Target, a bacterial transcriptional activator domain-containing protein from Acidobacteriota, possibly one domain of a longer chain: MVAAILRQVVGRESESQADNALVSAFRSQIVRALGEGRWRFADHFCDKLLAEEPRNLEAWLLKGHLAWRHFHDTQAALNCFQRVVILGGFESSNEYVARARNSLAQLLEQLS
Starting binder, a nanobody of 112 residues: EVQLVESGGGLVQAGGSLRLSCVASGIGYSIEAMAWYRQPPGNERDWVATIYGDDTAYADSVKGRFTVSRDNAKNTLYLQMNSLEPEDTATYYCWDIQLNIWGQGTLVTVSS

Modelled complex:
Amino acid sequence: MVAAILRQVVGRESESQADNALVSAFRSQIVRALGEGRWRFADHFCDKLLAEEPRNLEAWLLKGHLAWRHFHDTQAALNCFQRVVILGGFESSNEYVARARNSLAQLLEQLS
Amino acid sequence: EVQLVESGGGLVQAGGSLRLSCVASGIGYSIEAMAWYRQPPGNERDWVATIYGDDTAYADSVKGRFTVSRDNAKNTLYLQMNSLEPEDTATYYCWDIQLNIWGQGTLVTVSS
């Protein structure tokens, strides 16, 4: 809904500005949902953010932790953390990749 | 293991200011999605503020008076509380949303 409205208002020539505004709106919704403990809303808006920025490592990492710590969905958590590592590169020094590796290790240890 | 330790609470007169700190410890740990909650005496925990990356959100009751921030070099979350009111009296907790880890709390008492 927000995406469609922003694109209609901004127009085609301003599509990158509309995309930036859209991403900012989704990030705002995520932060509010997290604070209010509305985990499914936070996850929903992460999906919307990822539709605009599919390689957003921060968003994938958050989805992994939501799945693990709040939804108790181990498979979803593994999938998200693996996505971070795949997108960012396993040996990357990127902070989100490092966090995903740590979370994967802990989660796999719990399952063993 | 990650541990969160709050500090900076105390007794302050109405209209005064306090800054709370939440120091995070743990090898390879960096703060990212964090929140402040408070528990007034005899009441449930209430959301105060959330920080996720560079985005913040606040409960309506504290908006304009409280500011959440972080210092990644010190792995520390802050809550700057200005224009304090007696209704702000509570034990304040920091919370790592992604890991679902809480600190021990720090008591803030605001007198008339």

Every structure and every effect on binding described here is computed, and none has been measured. Numbering runs sequentially along each chain, so binder positions do not follow an antibody numbering scheme.

The site on the target is built from helices. Its nonpolar part includes I30, V31, L34, W39, L61 and L62. Around this lie basic residues (R27, R32, R69, R99), acidic ones (E36, E58, E95) and two histidines (H65, H70). A binder therefore meets greasy patches and charges of both signs close together.

In the starting model, all three CDRs of the nanobody take part. In CDR1, E32 forms a salt bridge with target R99 but also sits near the like-charged E58, and the backbone of I31 hydrogen-bonds to R99. In CDR2, T50 and A57 pack on V31, Y52 covers a mostly nonpolar patch, and D55 forms a salt bridge with R27. In CDR3, W95 and I97 pack on W39, Q98 lies on L62 and H65, and N100 rests on H70. The framework adds Y37, which hydrogen-bonds to the backbone of G35, and W47, which packs on G35 and E36. Each candidate below changes the best design so far, which at the outset is the starting binder.

## Candidate 1: L99I

Affinity after L99I is predicted to stand level with that of the best design so far, which stays unchanged. L99, in CDR3, only skims target H65 and R69, and I99 keeps just a light touch on R69. Elsewhere, binder Q98 gains a hydrogen bond to H65. Leucine and isoleucine are nonpolar and equal in size, so a small effect at this lightly used position is plausible.

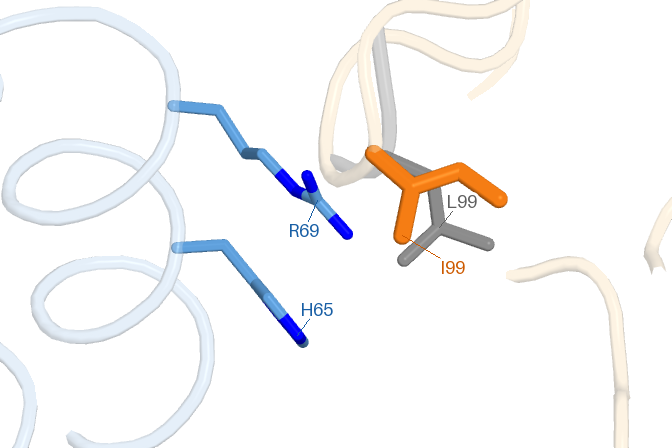
L99I in close-up, with the old side chain in gray, the new one in orange and target residues H65 and R69 in blue. Here and below, any dashes link polar atoms that lie close in one sampled model; only those that persist from model to model count as bonds in the text.

## Candidate 2: D54E

Predicted binding after D54E is the same, and the best design so far is kept. D54, in CDR2, makes only slight contact with target R27, and E54 does likewise. Q98 again picks up a hydrogen bond to H65. The mutation lengthens the side chain but preserves its negative charge, which probably explains why little changes beside a basic residue.

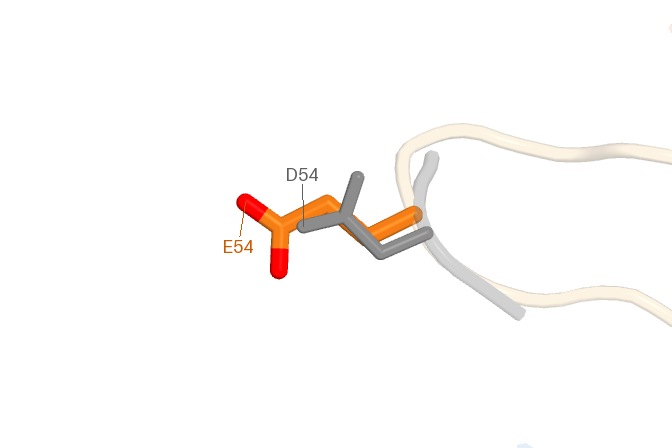
D54E in close-up, with no target residue near enough to be drawn.

## Candidate 3: A33I

Given A33I, the variant is expected to fall short of the best design so far, which is retained. A33 is a small CDR1 residue that lightly meets target L34. For I33 the model offers no reliable placement, so there are no new contacts to compare. Isoleucine is nonpolar, as L34 is, but much larger than alanine; a shortage of room is one possible reason for the loss.

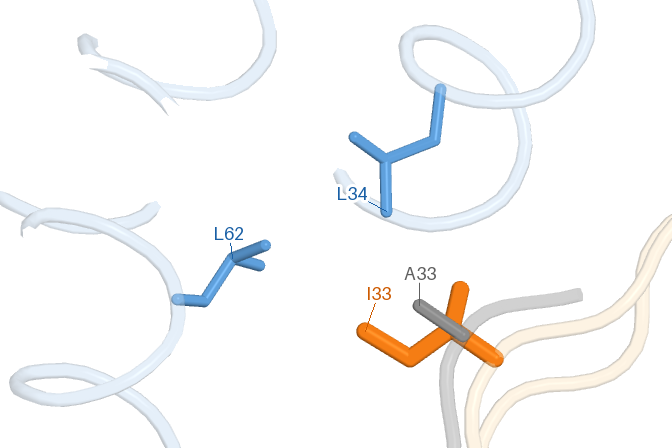
A33I in close-up, with target residues L34 and L62.

## Candidate 4: I97Q

The I97Q variant is predicted to bind the target worse, and the best design so far stands. I97, in CDR3, packs its side chain on target L34 and W39, while its backbone hydrogen-bonds to H70. The variant's pose is too uncertain to show what Q97 does instead. Glutamine is polar, and it likely makes a poorer partner for a leucine and a tryptophan than isoleucine does.

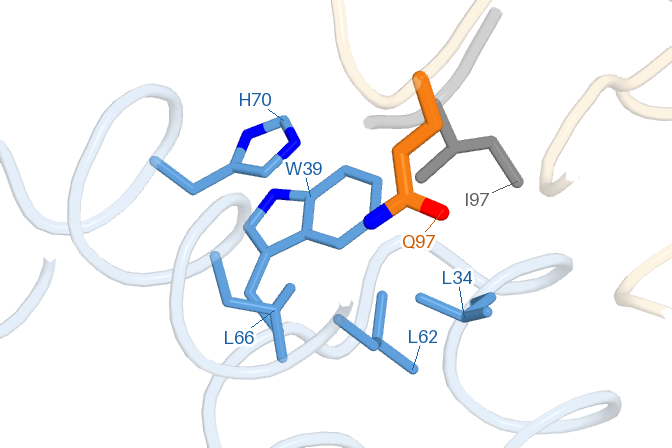
I97Q in close-up, with target residues L34, W39, L62, L66 and H70.

## Candidate 5: S30Q

Upon S30Q, the complex with the target is predicted to form as readily as before, and the best design so far does not change. S30, in CDR1, lies at the edge of the contact and lightly touches target R99. Q30 reaches E95 as well, again only lightly, and the backbone of binder Y58 gains a hydrogen bond to R32. Both side chains are polar and uncharged, which may be why the longer one is tolerated between an acid and a base.

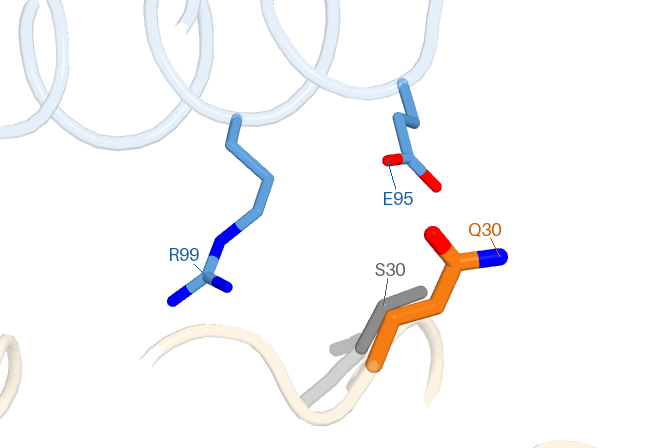
S30Q in close-up, with target residues E95 and R99.

## Candidate 6: T50G

Affinity after T50G is predicted to stand below that of the best design so far, which is kept. T50, in CDR2, packs on target V31 and G35. The model does not settle on a trustworthy pose for the variant, so its contacts cannot be read. Glycine has no side chain beyond a hydrogen, so the packing that threonine supplies is probably missed.

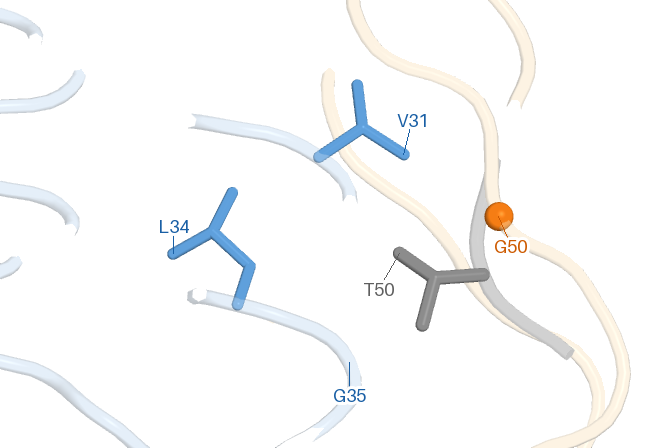
T50G in close-up, with target residues V31, L34 and G35.

## Candidate 7: N100H

Predicted binding after N100H is weaker, and the best design so far remains. N100, near the end of CDR3, packs on target H70. No dependable position emerges for H100. Histidine could in principle stack on another histidine, but it is bulkier than asparagine, and that extra size may be hard to fit here.

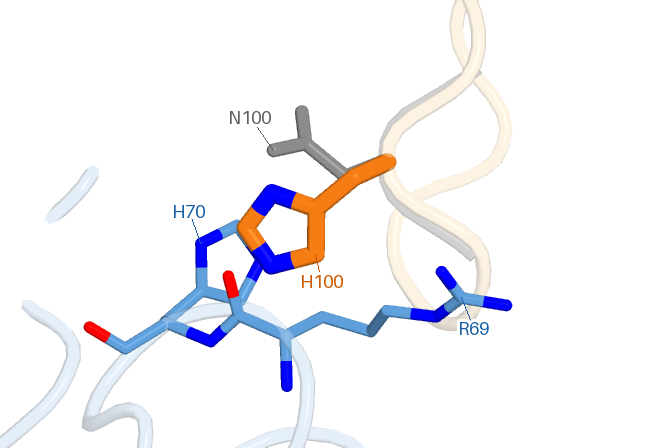
N100H in close-up, with the variant laid onto the earlier design's pose and target residues R69 and H70 drawn.

## Candidate 8: I97A

Given I97A, the variant is expected to fall short of the best design so far, which stays in place. This is the position already tried as glutamine, where I97 packs on target L34 and W39 and its backbone hydrogen-bonds to H70. As with glutamine, the new residue cannot be placed with confidence. Alanine is nonpolar but small, so the likely loss is bulk against L34 and W39. Taken together, the two variants suggest that this position needs a side chain both nonpolar and large.

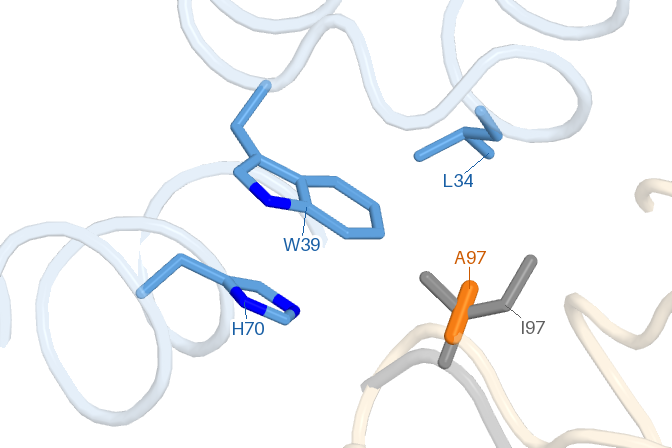
I97A in close-up, with target residues L34, W39 and H70.

## Candidate 9: D55Q

The D55Q variant is predicted to bind the target worse, so the best design so far holds. D55, in CDR2, forms a salt bridge with target R27 and also packs on R27 and V31. The variant's pose is not clear enough to list what Q55 touches. Glutamine is polar but carries no charge, so it cannot replace the salt bridge, and this is the probable cost.

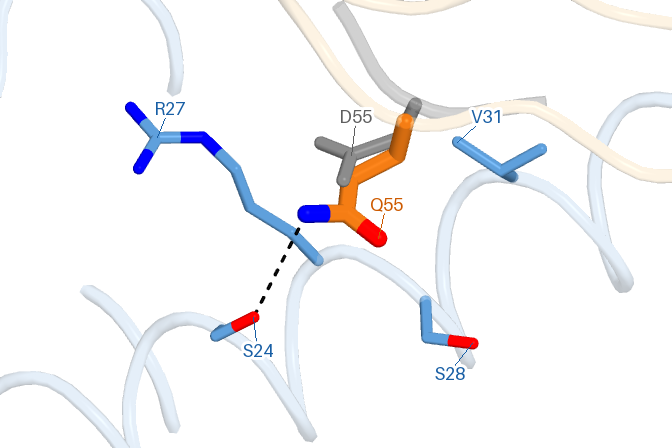
D55Q in close-up, with target residues S24, R27, S28 and V31.

## Candidate 10: Y52F

Upon Y52F, the complex with the target is predicted to form far more readily, and this variant becomes the best design so far. Y52, in CDR2, packs on target I30, V31, L34, E58 and L62, and its side chain hydrogen-bonds to the backbone of E58. F52 keeps all of that packing and gives up the hydrogen bond. Meanwhile, the side chain of binder T50 gains a hydrogen bond to the backbone of G35. The mutation removes a single hydroxyl group, and a fully nonpolar ring probably suits a surface made largely of isoleucine, valine and leucine. F52 is carried forward.

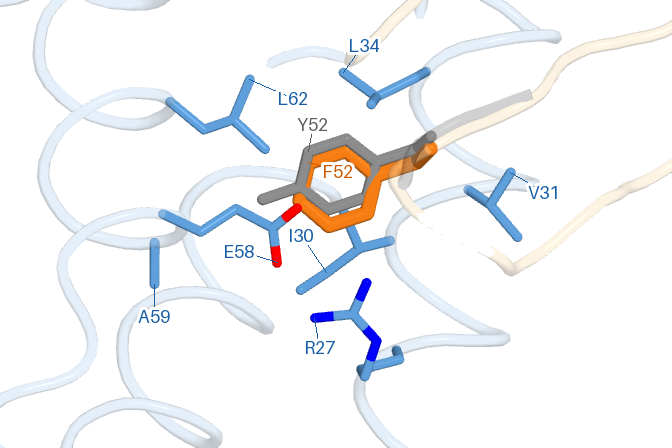
Y52F in close-up, with target residues R27, I30, V31, L34, E58, A59 and L62.

## Candidate 11: D55T

Affinity after D55T is predicted to stand below that of the best design so far, which keeps D55. The aspartate's salt bridge with target R27 gives way to a hydrogen bond from T55 to the same arginine, while packing on R27 and V31 persists. T50 also loses its hydrogen bond to the backbone of G35. Since the packing survives, the missing negative charge is the likelier cause, in line with the earlier result for glutamine.

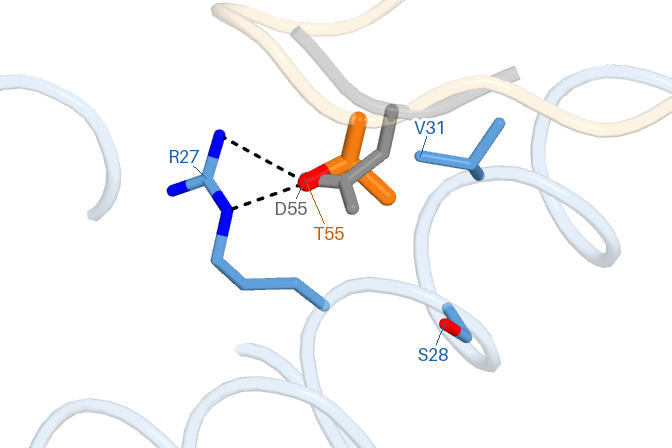
D55T in close-up, with target residues R27, S28 and V31.

## Candidate 12: I31L

Predicted binding after I31L is the same, and the best design so far is unchanged. In the current model, I31 of CDR1 has no steady contact with the target, and L31 has none either. Its neighbor E32 gains a hydrogen bond to target Y96, with no visible benefit overall. Exchanging one nonpolar side chain for another of equal size, away from the target, would be expected to matter little.

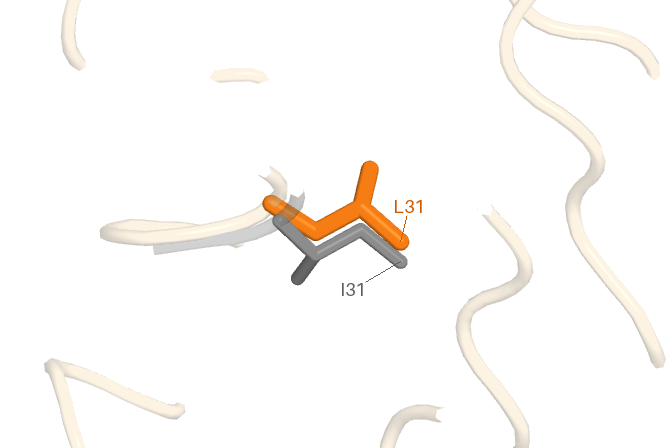
I31L in close-up, with no target residue near enough to be drawn.

## Candidate 13: Q98Y

Given Q98Y, the variant is expected to fall short of the best design so far, which retains Q98. This CDR3 residue packs on target L62 and H65, and Y98 packs on the same two residues. The contacts therefore do not explain the weaker prediction.

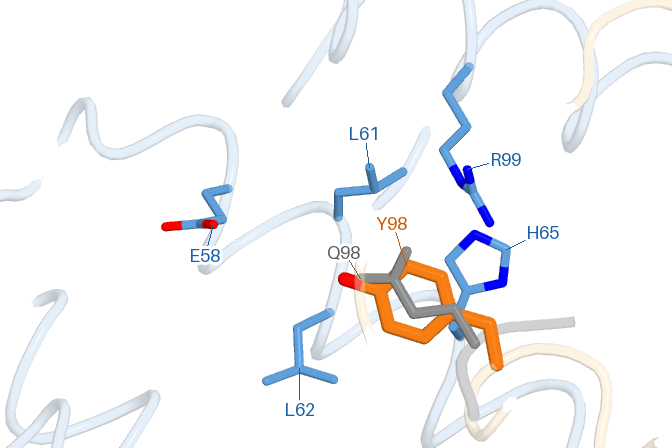
Q98Y in close-up, with target residues E58, L61, L62, H65 and R99.

## Candidate 14: L99Q

The L99Q variant is predicted to bind the target about as well, and the best design so far stays. L99 lightly touches target H65 and R69, whereas Q99 forms a hydrogen bond to R69. At the same time, T50 loses its hydrogen bond to the backbone of G35. The gain and the loss may offset each other, and a polar side chain appears acceptable at this position, as isoleucine did.

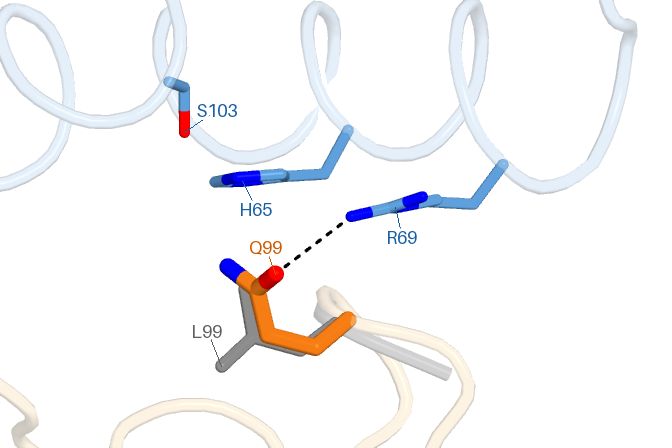
L99Q in close-up, with target residues H65, R69 and S103.

## Candidate 15: A57P

Upon A57P, the complex with the target is predicted to form far less readily, and the best design so far is retained. A57, in CDR2, packs on target V31 and R32. No reliable pose is available for P57. Proline is only modestly larger than alanine, but its ring restricts the backbone, so a disturbed loop is a reasonable, though unproven, explanation.

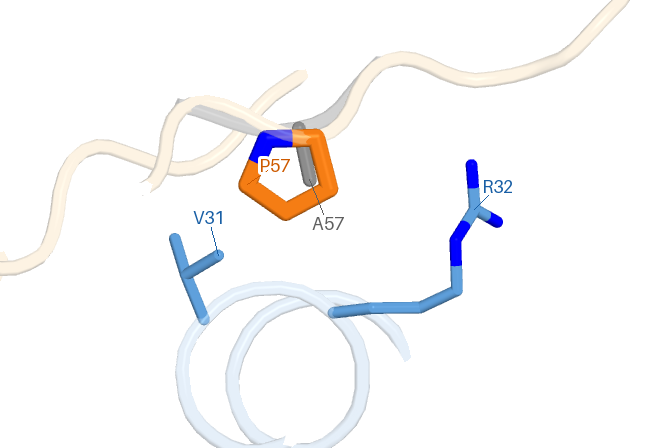
A57P in close-up, with the variant laid onto the earlier design's pose and target residues V31 and R32 drawn.

## Candidate 16: E32D

Affinity after E32D is predicted to stand above that of the best design so far, and the variant takes its place. E32, in CDR1, packs on target E58 and Y96 and lies close to two like charges, E58 and E95. D32 still packs on E58 and remains near its charge, but it is no longer close to E95. Elsewhere, binder D96 gains a salt bridge with R99, while T50 loses its hydrogen bond to the backbone of G35. The shorter acid probably lowers the repulsion from the target's glutamates. D32 is carried forward together with F52.

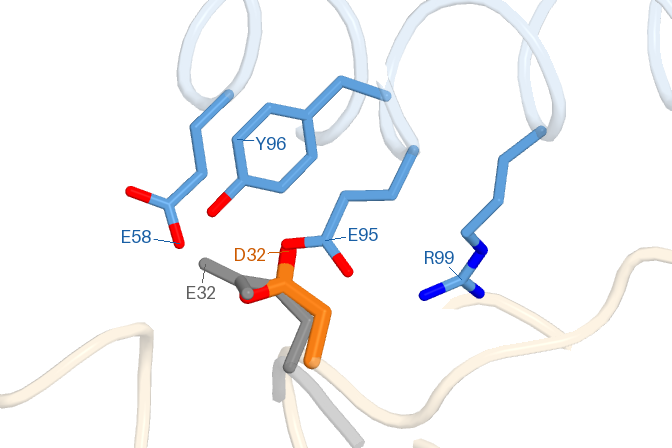
E32D in close-up, with target residues E58, E95, Y96 and R99.

## Candidate 17: Q98Y

Predicted binding after Q98Y is much weaker, and the best design so far stands. The mutation was tried before, but now D32 is present, and Q98 both packs on target L62 and H65 and hydrogen-bonds to H65 and R99. Y98 packs on L61, L62, H65 and R99 but makes neither hydrogen bond. Binder I97 also loses its packing on W39, and this loss of nonpolar contact may account for part of the drop.

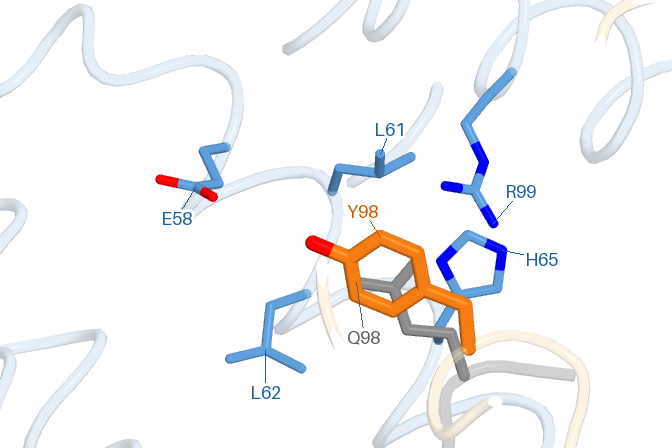
Q98Y in close-up, in the design carrying D32, with target residues E58, L61, L62, H65 and R99.

## Candidate 18: S30K

Given S30K, the variant is expected to fall short of the best design so far, which keeps S30. In the current model, S30 hydrogen-bonds to target E95, and its backbone hydrogen-bonds to R99. K30 packs on E95 and preserves the backbone bond, but the backbone of F52 loses its hydrogen bond to R27. Lysine's positive charge should suit E95 but not the nearby R99, and that repulsion may tip the balance; uncharged glutamine did no harm here.

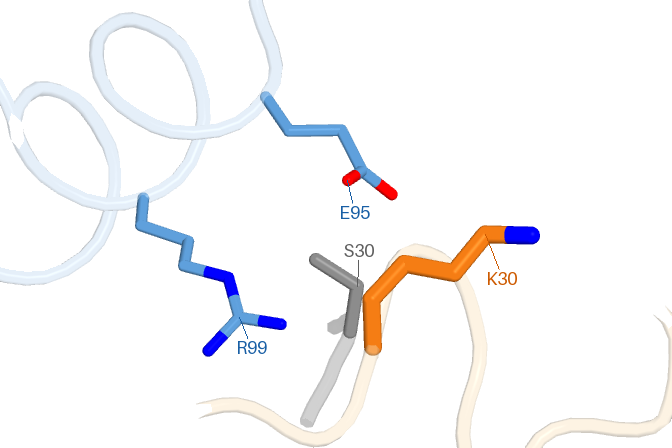
S30K in close-up, with target residues E95 and R99.

## Candidate 19: Q98W

The Q98W variant is predicted to bind the target about as well, so the best design so far is not replaced. Q98 gives up its hydrogen bonds to target H65 and R99, and W98 packs instead on E58, L61, L62 and R99. Around it, D32 gains a salt bridge with R99, the backbone of Y58 a hydrogen bond to R32, and N100 packing on R69. Against these, D32 no longer packs on E58, T50 on G35, or F52 on I30. Gains and losses plausibly cancel, with the large nonpolar surface of tryptophan making up for the lost polar contacts.

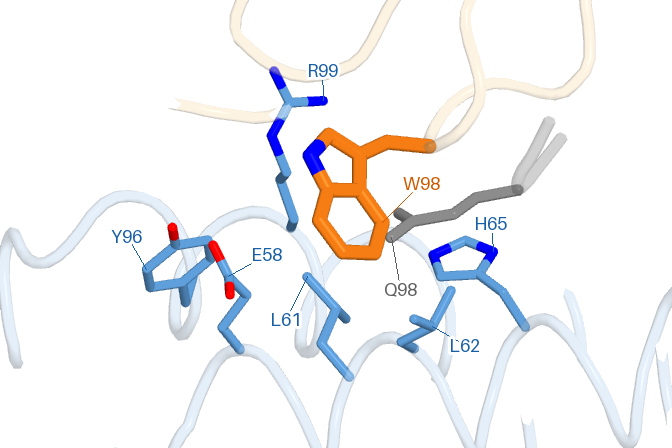
Q98W in close-up, with target residues E58, L61, L62, H65, Y96 and R99.

## The best design overall

The best design overall is the starting nanobody with Y52F + E32D: EVQLVESGGGLVQAGGSLRLSCVASGIGYSIDAMAWYRQPPGNERDWVATIFGDDTAYADSVKGRFTVSRDNAKNTLYLQMNSLEPEDTATYYCWDIQLNIWGQGTLVTVSS

It is predicted to bind far better than the starting binder, although its modelled interface is only moderately confident.

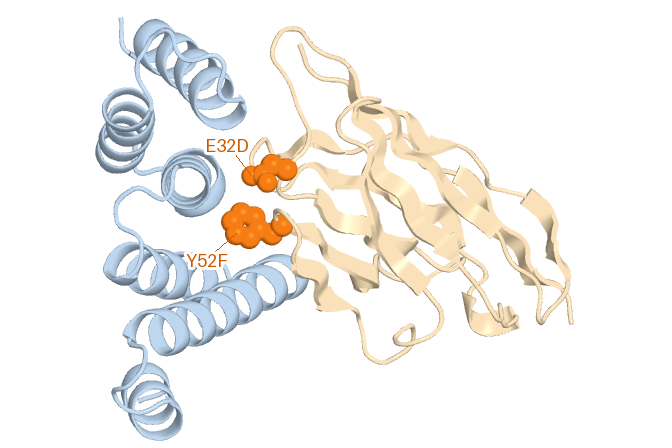
The whole final complex, with the target in pale blue, the binder in pale orange and the side chains that differ from the start as orange spheres.

## What this target wants from a binder

The predictions favor a nonpolar center framed by well-placed charges. At position 52, a phenylalanine suits the patch formed by target I30, V31, L34 and L62, and it is preferred to tyrosine even though tyrosine adds a hydrogen bond. Position 97 calls for a large nonpolar side chain against L34 and W39, since both the small alanine and the polar glutamine are predicted to weaken binding. T50 and A57 support this center beside V31; removing the side chain at 50 or placing proline at 57 is best avoided.

Charge matters most at two places. Position 55 should remain an aspartate facing R27, because neither glutamine nor threonine makes up for it, even though threonine keeps a hydrogen bond. At position 32, aspartate is favored over glutamate, probably because a shorter acid sits more easily near E58 and E95. At position 30, a small or uncharged polar residue serves well between E95 and R99, while lysine does not.

Position 98 is less simple. Glutamine is a sound choice and tryptophan appears equally good in the final background, but tyrosine is predicted to be worse in both backgrounds tried, so aromatic residues cannot be treated as interchangeable there. Bulk is a risk at 33 and 100, though only one replacement was tested at each. Positions 31, 54 and 99 tolerate the conservative changes tried, and 99 also accepts glutamine; they offer freedom more than affinity. Y37, W47 and W95 also touch the target in the model, but they were never varied, so their importance remains an open question.